# Tuning a nanobody against the methyltransferase Erm

The starting design is a 126-residue nanobody that sits across an exposed strand, a helix and nearby loops of the 23S ribosomal RNA methyltransferase Erm from Amycolatopsis.

Target sequence: MRTQRPGRHELGQNFLIDRNTIETVVKLVAATGGPIIEFGTGDGALTWALERLGRPLTGIEIDARHAARLARRVRASTEIITADYLRFPLPKTPHVLVGNLPFHLTTATLRHVLAAPGWTDAVLLVQWEVARRRAGVGGATMMTAQWWPWFDFRLAGRVPATAFRPKPGVDGGLLTMTRRERPLVEAADLQRYQDFVRRVFTRPGKEVVPKRLTAHQWAEAFRLRRGNPVRARGVSSNRTGRRR

Starting nanobody: EVQLVESGGGLVQPGGSLRLSCAASGRTSSIRDMAWFRQAPGQEREFVAGIILSIGTMLYADSVRGRFTNSRDNSKNTLYLQMNSLRAEDTAVYYCAASSSKSLGDYTSADNFDYWGQGTLVTVSS

Predicted complex (target, then binder):
């Protein structure tokens, strides 16, 4: 009748069992600095591997039994918090996010992370096609284009479904997200820029293929339509240095 | 062994402000999490605000969000609670709590905190 205990698929975590995939995630995180927050520790396969980096590590795990068992086995520098990471406030200070995400929560997780101000890098294991779309492979979606001025999205690899237990119905993908040190659009323009992107996706001109624009092309398109660009081009520049 | 001492309580009019302090001493390097709880007469002790020290995450009960602000002085092992726009229902004894456990369960449950102060009374009355 009702699910007494939602399956691990329905709680969303397929546990990562493949050693090569774990090592790839650790290498990606090793290239970053600062405290690490892991979403959904599960049995701790990634947790223990991440501990070898010697950085402060906080795991967020919704299953209290998994959290308690893992906490007894982690180093003193590691803390495990029983919580739903989608409802857990992320710190405003610099940190790195890592997660083997429940595949059905991927969109909600990405919205949560993209809105949070403190993280510098995220290494996320999501559904393959989501990782591709977010990274702009085969053309950017509206969501990718709306956030591209502030984040660099990259596809770091494909992960076969056999790397997980229980096996999901689709392959995974490794998505990295890096907060740009120099955003392509001013933070004050966030709403205006995202509205611009939505308008272009909804009513593209005949010459515009929104999915083919790059992050820099989106930012430039926004700047050119802002204000009175024809007159601004002919008169002055606030920058006397190079334009590239 | 951790000792917690609260201060800053008192009588204040509705709409007023108070700032509570919680000074930690002893084996303070073992503290991982700190929180404020409050208890009004005849009621259960309830979570007000907290901090996960390792990541600096600030936590608030819905009843105080936007009015109360947690902060910490890194050099003094002191947790502060700035309470603004105080209401009669904020009247309670306020307790500082700390946990040294590697596993923080439900942070709104007093059962997950190992160390407690003696409390400081806050009275909001015209």
């Amino acid at each position: 009748m009702r699910t007494q205990r939602p399956g691990r698929h329905e709680l969303g975590q397929n546990f990562l069992i493949d050693r090569n995939t774990i090592e790839t995630v650790v290498k990606l995180v090793a290239a970053t600095g600062g405290p690490i927050i892991e979403f959904g520790t599960g049995d701790g396969a990634l947790t223990w591997a991440l501990e070898r980096l010697g950085r402060p590590l906080t795991g967020i795990e919704i299953d209290a039994r998994h959290a308690a068992r893992l906490a007894r086995r982690v180093r003193a520098s590691t803390e495990i918090i029983t919580a739903d990471y989608l409802r857990f406030p992320l710190p405003k200070t610099p940190h790195v996010l890592v997660g083997n995400l429940p595949f059905h929560l991927t969109t909600a997780t990405l919205r949560h992370v993209l809105a949070a101000p403190g993280w510098t890098d995220a290494v996320l294991l999501v559904q393959w096609e989501v990782a591709r779309r977010r990274a702009g492979v085969g053309g950017a979606t509206m969501m990718t284009a709306q956030w591209w001025p502030w984040f660099d999205f990259r596809l770091a690899g494909r992960v076969p479904a056999t790397a997980f237990r229980p096996k999901p119905g689709v392959d995974g993908g490794l998505l990295t997200m890096t907060r740009r040190e120099r955003p392509l659009v001013e933070a004050a323009d966030l709403q205006r820029y995202q509205d611009f992107v939505r308008r272009v996706f909804t009513r593209p001109g005949k010459e515009v293929v929104p999915k083919r624009l790059t992050a820099h092309q989106w930012a430039e398109a926004f700047r050119l339509r802002r204000g009175n660009p024809v007159r601004a081009r002919g008169v002055s520049s606030n920058r006397t240095g190079r334009r590239r | 062994e951790v000792q917690l001492v609260e201060s800053g309580g008192g009588l204040v009019q509705p709409g007023g402000s108070l700032r509570l302090s919680c000074a930690a001493s002893g084996r303070t390097s073992s503290i991982r999490d700190m929180a404020w709880f409050r208890q009004a007469p005849g009621q259960e002790r309830e979570f007000v605000a907290g901090i996960i020290l390792s990541i600096g995450t600030m936590l608030y009960a819905d009843s105080v969000r936007g009015r109360f602000t947690n902060s910490r002085d890194n050099s003094k092992n002191t947790l502060y609670l700035q309470m603004n726009s105080l209401r009669a229902e904020d009247t309670a004894v306020y307790y500082c709590a700390a946990s040294s456990s590697k596993s923080l369960g439900d942070y709104t449950s007093a059962d997950n905190f190992d160390y407690w102060g003696q409390g400081t009374l806050v009275t909001v009355s015209s």

Numbering runs sequentially along each chain rather than following an antibody scheme. The nanobody's CDR3 lies alongside the target strand, with Lys102 and Leu104 making backbone hydrogen bonds to the target's Ile80 and Thr82. CDR2 covers a greasy patch around the target's Phe88, Pro89 and Pro91, while CDR1 reaches toward its Ala76 and Glu79.

All structures and effects described here come from computational predictions of the interface, not from measurements. Each round makes substitutions in the nanobody and compares the result with the parent, meaning the best design so far.

## Round 1

Methionine 58 goes to threonine and leucine 59 to glycine, both in CDR2. Leu59 rests against the target's Pro89, which Met58 only grazes.

Predicted affinity is much lower, and the variant has no reliable placement on the target. Glycine removes a hydrophobic contact and may loosen the backbone, though the threonine could also contribute.

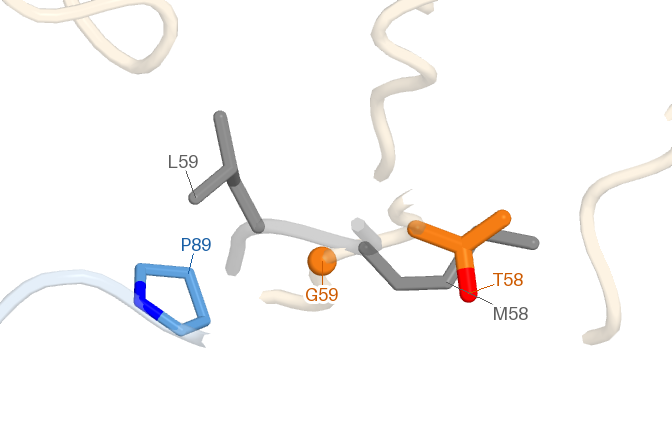
Leucine 59 to glycine and methionine 58 to threonine near the target's Pro89, with old side chains gray, new ones orange and target residues blue. Throughout, dashed lines are the polar contacts of just the one model drawn; the discussion ignores those that don't recur across predictions.

## Round 2

This round changes threonine 57 to leucine and serine 103 to proline. Thr57 contacts the target's Phe88 and Pro89 and hydrogen bonds to the Pro89 backbone. Ser103, in CDR3, brushes the target's Ala67, Ala68, Ala71 and Ile80.

Predicted affinity falls sharply, with no dependable binding geometry. Proline could distort the backbone between two strand-pairing residues, but this pair alone cannot show which substitution is responsible.

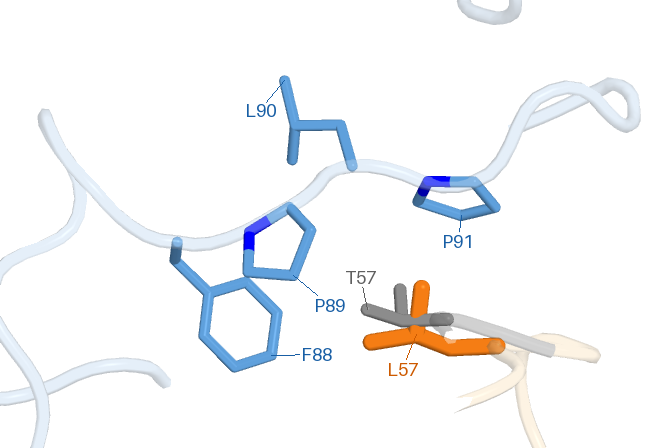
Threonine 57 to leucine beside the target's Phe88, Pro89, Leu90 and Pro91.

## Round 3

Arginine 32 becomes histidine and lysine 102 becomes tryptophan. Arg32 hydrogen bonds to the backbone of the target's Ala76. The Lys102 side chain lies against the target's Ala71 and bonds to the backbone there and at Val74.

The variant has far lower predicted affinity and an uncertain position. Both substitutions trade a long, flexible, positive side chain for a ring, which may be unable to reach the same backbone oxygens.

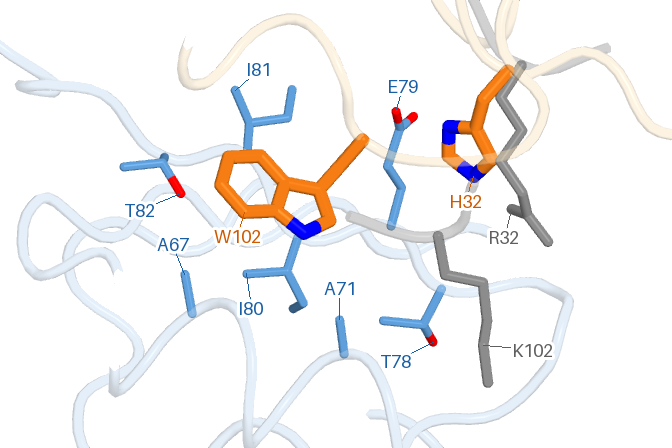
Lysine 102 to tryptophan and arginine 32 to histidine, overlaid on the parent's pose near the target's Ala67, Ala71 and Thr78 through Thr82.

## Round 4

The only substitution is lysine 102 to glutamine, at the residue that bonds to the target's Ala71, Val74 and Ile80.

Predicted affinity is again much lower, and no convincing complex emerges. Glutamine can still donate hydrogen bonds, but it is shorter and neutral. Lysine's reach and charge probably suit the backbone oxygens exposed where the target helix ends.

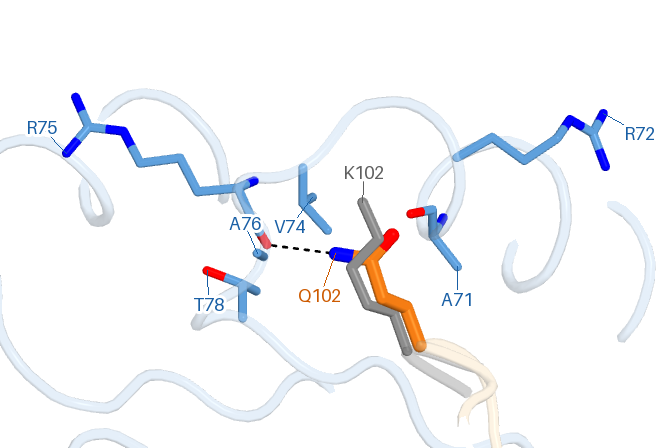
Lysine 102 to glutamine among the target's Ala71, Arg72, Val74, Arg75, Ala76 and Thr78.

## Round 5

Serine 54 to alanine is combined with threonine 57 to leucine. Ser54 hydrogen bonds to the target's Thr58 and Glu79, while Thr57 meets its Phe88 and Pro89.

Predicted affinity is higher, and this variant becomes the parent. Leu57 spreads across the target's Phe88, Pro89, Leu90 and Pro91, and Ala54 lightly touches its Pro35, Pro56 and Thr58. The nanobody's Tyr107 now meets Phe88, while Ile55 loses that contact and Lys102 no longer lies against Ala71.

Broader hydrophobic coverage plausibly outweighs the lost hydrogen bonds, though neither substitution can be credited alone. The result also points to proline as the trouble in round 2.

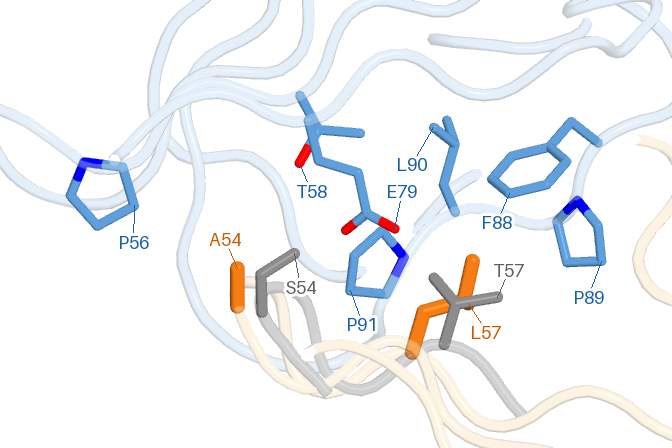
Threonine 57 to leucine and serine 54 to alanine, with the target's Pro56, Thr58, Glu79 and Phe88 through Pro91.

## Round 6

Tyrosine 107, the CDR3 residue leaning on the target's Phe88, changes to phenylalanine.

This gives lower predicted affinity. Phe107 makes no lasting contact with the target, although the nanobody's Ile52 now touches Phe88. Only a hydroxyl has been removed, so that group may help position the ring, even without an evident hydrogen bond to the target.

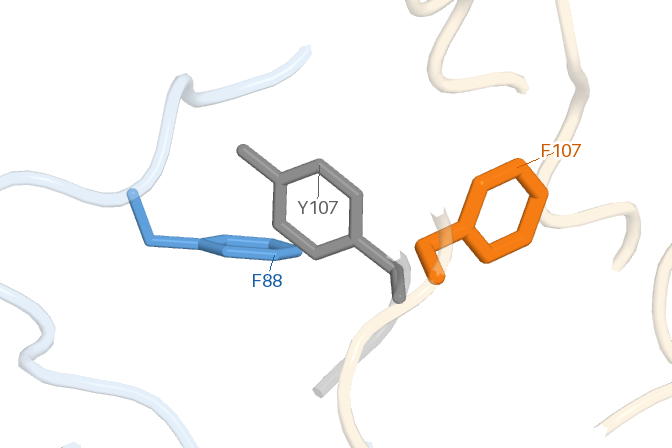
Tyrosine 107 to phenylalanine next to the target's Phe88.

## Round 7

Glycine 105, which skims the target's Thr82, is replaced by asparagine.

Predicted affinity is essentially unchanged, so the parent stays. Asn105 also only skims Thr82. The nanobody's Ile52 gains contact with the target's Phe88, and Leu104 with its Ile81, without a net benefit. There appears to be room for a side chain here.

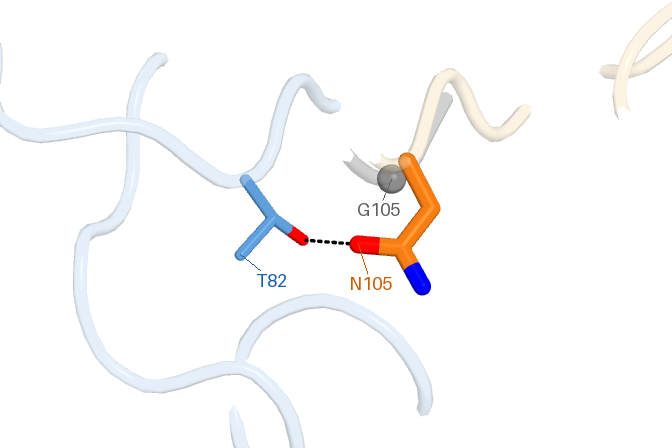
Glycine 105 to asparagine beside the target's Thr82.

## Round 8

Glycine 105 to asparagine returns, together with phenylalanine 113 to tyrosine. Gly105 sits at the fringe of the target's Thr82, and Phe113, late in CDR3, has no consistent target contact.

The pair has higher predicted affinity and is carried forward. Asn105 now hydrogen bonds to Thr82, while Tyr113 remains off the interface. The nanobody's Arg32 settles against the target's Glu79, Leu104 meets Ile81, and Ile52 shifts from Ile81 to Phe88.

Since asparagine alone is neutral, Tyr113 seems to matter, by itself or in combination. It may influence the loop's shape, but its contacts offer no explanation.

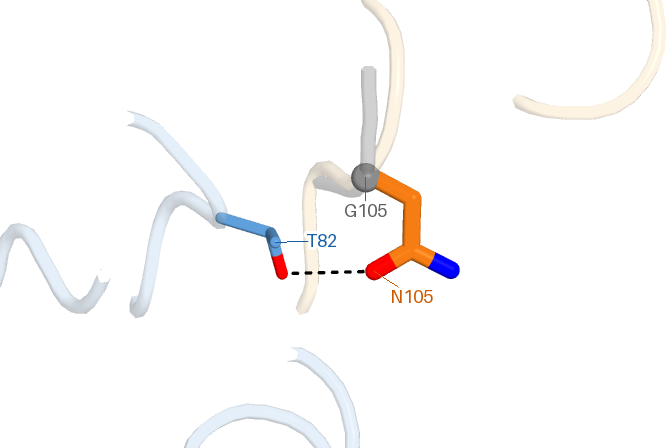
Glycine 105 to asparagine, shown with the target's Thr82.

## Round 9

Serine 103 goes to alanine and leucine 104 to isoleucine. Ser103 grazes the target's Ala71 and Ile80. Leu104 pairs its backbone with the target's Ile80 and Thr82 and lays its side chain on Ile81.

Predicted affinity comes out lower. Ala103 keeps the same light contacts, and Ile104 retains the backbone bonds and Ile81 contact while also touching Glu79. No contact is obviously lost, so the decline is unexplained.

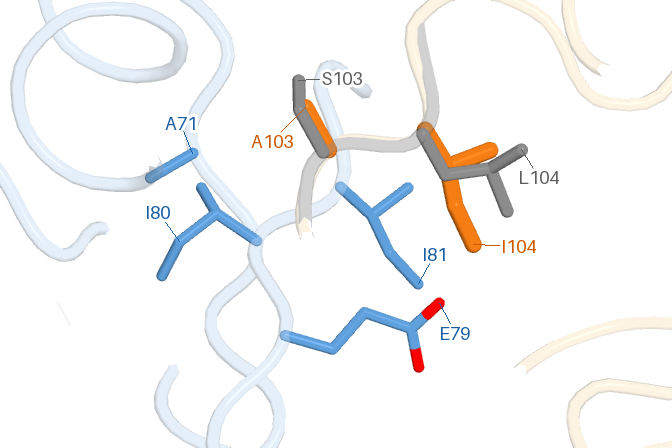
Leucine 104 to isoleucine and serine 103 to alanine, with the target's Ala71, Glu79, Ile80 and Ile81.

## Round 10

Here isoleucine 55 becomes glutamine and leucine 104 becomes aspartate. Ile55 nestles among the target's Ile37, Thr58 and Pro91, with its backbone bonded to Thr93. Leu104 covers the target's Ile81.

Predicted affinity drops steeply, and the placement becomes unreliable. Both substitutions put polar groups on greasy surfaces, and aspartate also brings negative charge near the target's Glu79. Either could be enough.

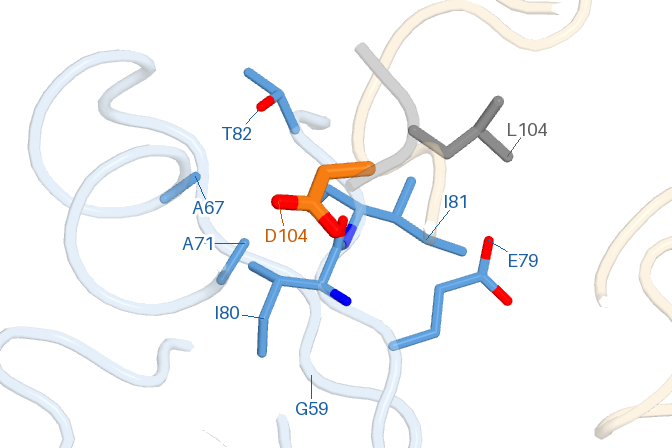
Leucine 104 to aspartate, overlaid on the parent's pose near the target's Ala67, Ala71 and Glu79 through Thr82.

## Round 11

Arginine 32 to lysine is paired with leucine 104 to tyrosine. Arg32 bonds to the target's Ala76 backbone and lies along Glu79, while Leu104 sits on its Ile81.

The result is far lower predicted affinity, with no trustworthy complex. Lysine keeps the charge but lacks arginine's broad hydrogen-bonding head, and tyrosine may crowd the paired strands. The two effects cannot be separated.

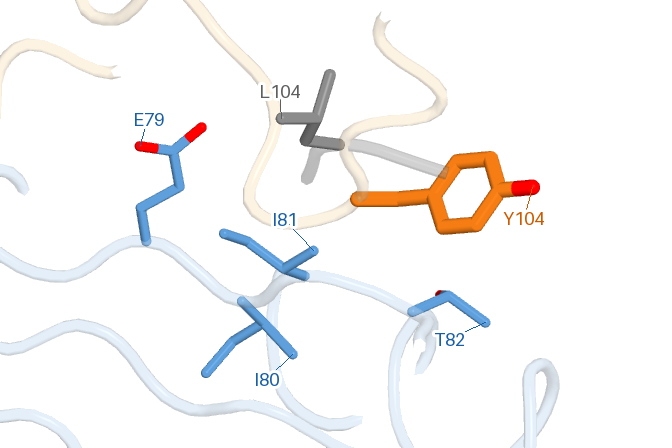
Leucine 104 to tyrosine, overlaid on the parent's pose beside the target's Glu79 through Thr82.

## Round 12

Leucine 59 changes to methionine and tyrosine 107 to isoleucine. The old residues contact the target's Pro89 and Phe88, respectively.

Predicted affinity is lower than the parent's. Met59 still reaches Pro89, but Ile107 does not stay in touch with the target. As in round 6, losing the tyrosine's contact with Phe88 is a likely cause, though methionine may contribute.

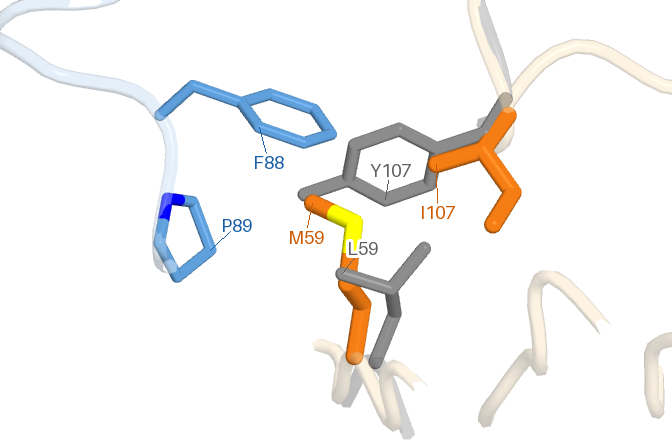
Leucine 59 to methionine and tyrosine 107 to isoleucine, with the target's Phe88 and Pro89.

## Round 13

Alanine 54 reverts to serine, and serine 103 goes to proline. Ala54 lightly touches the target's Pro35 and Pro56, and Ser103 its Ala71 and Ile80.

Predicted affinity is much lower, and the nanobody finds no clear position. The starting design accommodates Ser54, whereas both proline variants fare very poorly. That suggests proline disrupts the backbone shape needed for strand pairing.

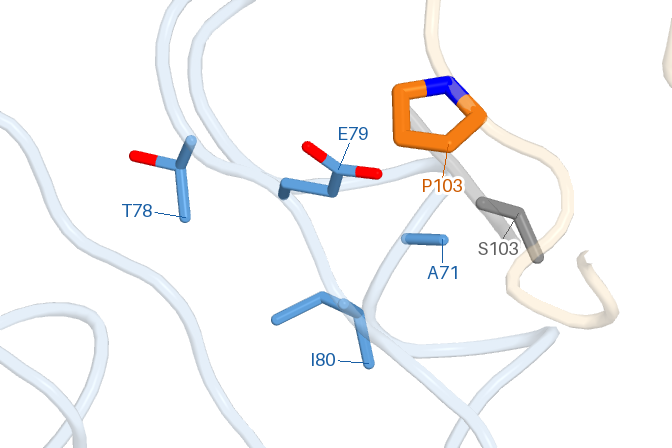
Serine 103 to proline near the target's Ala71, Thr78, Glu79 and Ile80.

## Round 14

Aspartate 33 becomes glutamate and lysine 102 becomes phenylalanine. Asp33 sits close to the target's similarly charged Glu79. Lys102 lies against the target's Val74 and hydrogen bonds to the backbone of Ala71, Val74 and Ile80.

A large fall in predicted affinity follows, with the binding geometry unresolved. Phenylalanine cannot make lysine's side-chain hydrogen bonds, which fits rounds 3 and 4. Glutamate might also bring the negative charges closer together.

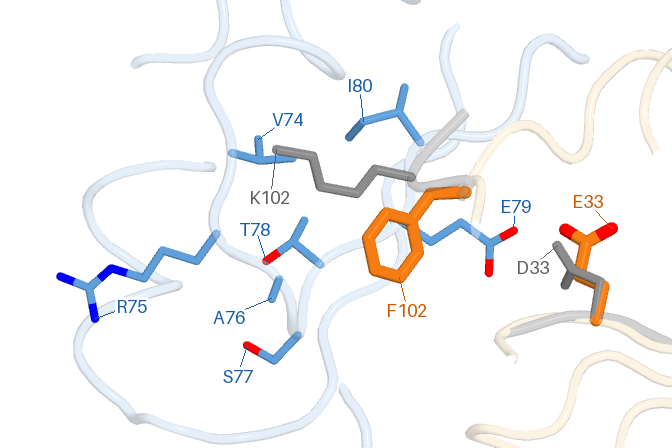
Lysine 102 to phenylalanine and aspartate 33 to glutamate, overlaid on the parent's pose along the target's Val74 through Ile80.

## Round 15

The substitutions are aspartate 33 to phenylalanine and leucine 57 to arginine. Asp33 neighbors the target's Glu79, and Leu57 covers its Phe88 through Pro91.

Predicted affinity is far lower, without a credible placement. Arginine probably suits that hydrophobic patch poorly. Any relief from removing the aspartate's charge is masked, and the bulky phenylalanine could cause trouble of its own.

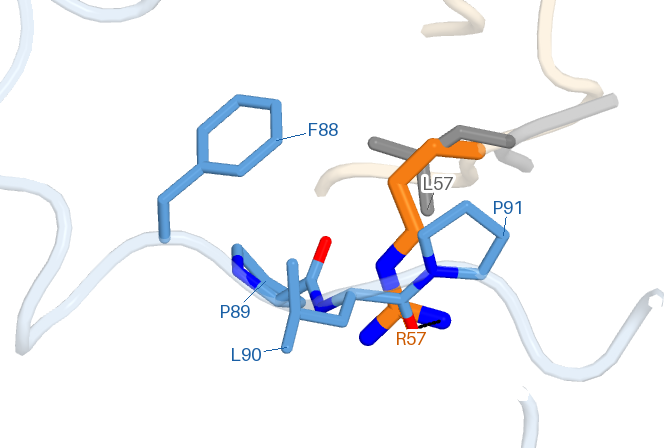
Leucine 57 to arginine against the target's Phe88 through Pro91.

## Round 16

Isoleucine 55, tucked among the target's Ile37, Thr58 and Pro91, is changed to arginine.

Predicted affinity plunges, and the complex is no longer well defined. This single substitution suggests that the largely nonpolar hollow cannot accommodate a long, charged side chain, consistent with the glutamine variant in round 10.

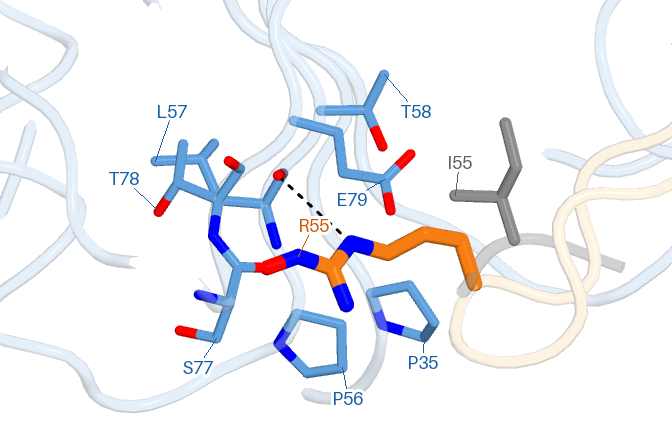
Isoleucine 55 to arginine, with the target's Pro35, Pro56 through Thr58 and Ser77 through Glu79.

## Round 17

Serine 103, in glancing contact with the target's Ala71 and Ile80, becomes tyrosine.

Predicted affinity is higher, and the substitution is kept. Tyr103 lies across the target's helix at Ala67, Ala68 and Ala71 and hydrogen bonds to Thr82, while the nanobody's Asn105 loses its bond to that residue. The small alanines probably leave a shelf that an aromatic ring can cover and serine cannot.

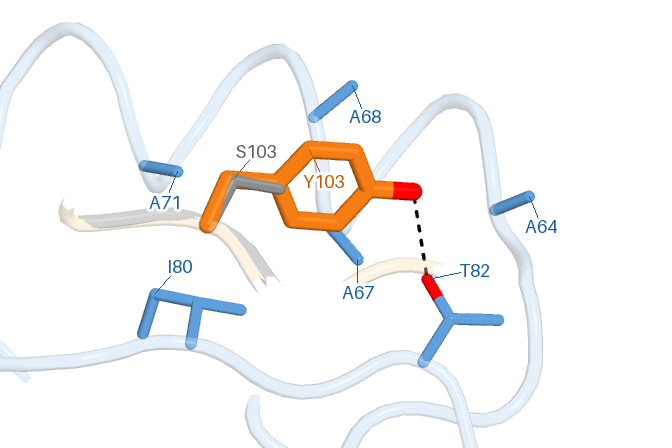
Serine 103 to tyrosine among the target's Ala64, Ala67, Ala68, Ala71, Ile80 and Thr82.

## The final design

The round 17 variant is the best overall, with a confidently modelled interface and much higher predicted affinity than the start. It carries serine 54 to alanine, threonine 57 to leucine, serine 103 to tyrosine, glycine 105 to asparagine and phenylalanine 113 to tyrosine.

Final nanobody: EVQLVESGGGLVQPGGSLRLSCAASGRTSSIRDMAWFRQAPGQEREFVAGIILAIGLMLYADSVRGRFTNSRDNSKNTLYLQMNSLRAEDTAVYYCAASSSKYLNDYTSADNYDYWGQGTLVTVSS

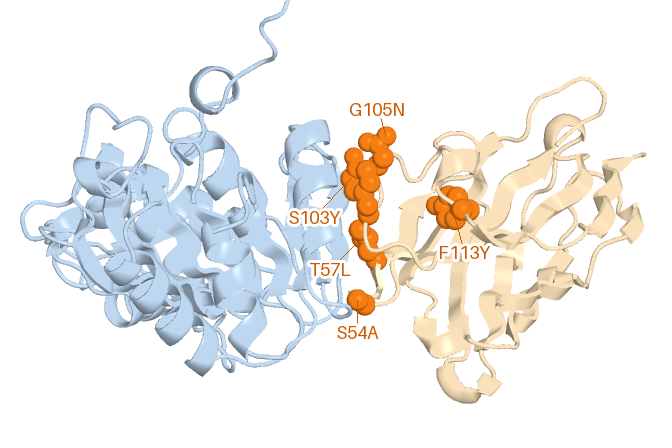
The whole final complex, with the target pale blue, the nanobody pale orange and side chains that differ from the start as orange spheres.

## What this target wants

The predictions favor a CDR3 whose backbone pairs with the target's Ile80 and Thr82. Along that stretch of the nanobody, they favor lysine at 102 for the backbone oxygens near the helix end, tyrosine at 103 for the alanine shelf, and leucine at 104 over the target's Ile81.

For the target's hydrophobic surface, they favor the nanobody's Ile55 against Ile37 and Pro91, Leu57 across Phe88 through Pro91, Leu59 on Pro89, and Ile52 and Tyr107 on Phe88. The nanobody's Arg32 is worth retaining for the target's Ala76 and Glu79, although it is only ever changed alongside another residue. Support for Ala54, Asn105 and Tyr113 likewise comes from pairs.

The predictions disfavor replacing Lys102 or Tyr107, putting proline at 103, and placing charged or strongly polar side chains at 55, 57 or 104. The evidence is clearest where a single substitution tests the point, at 55, 102 and 107.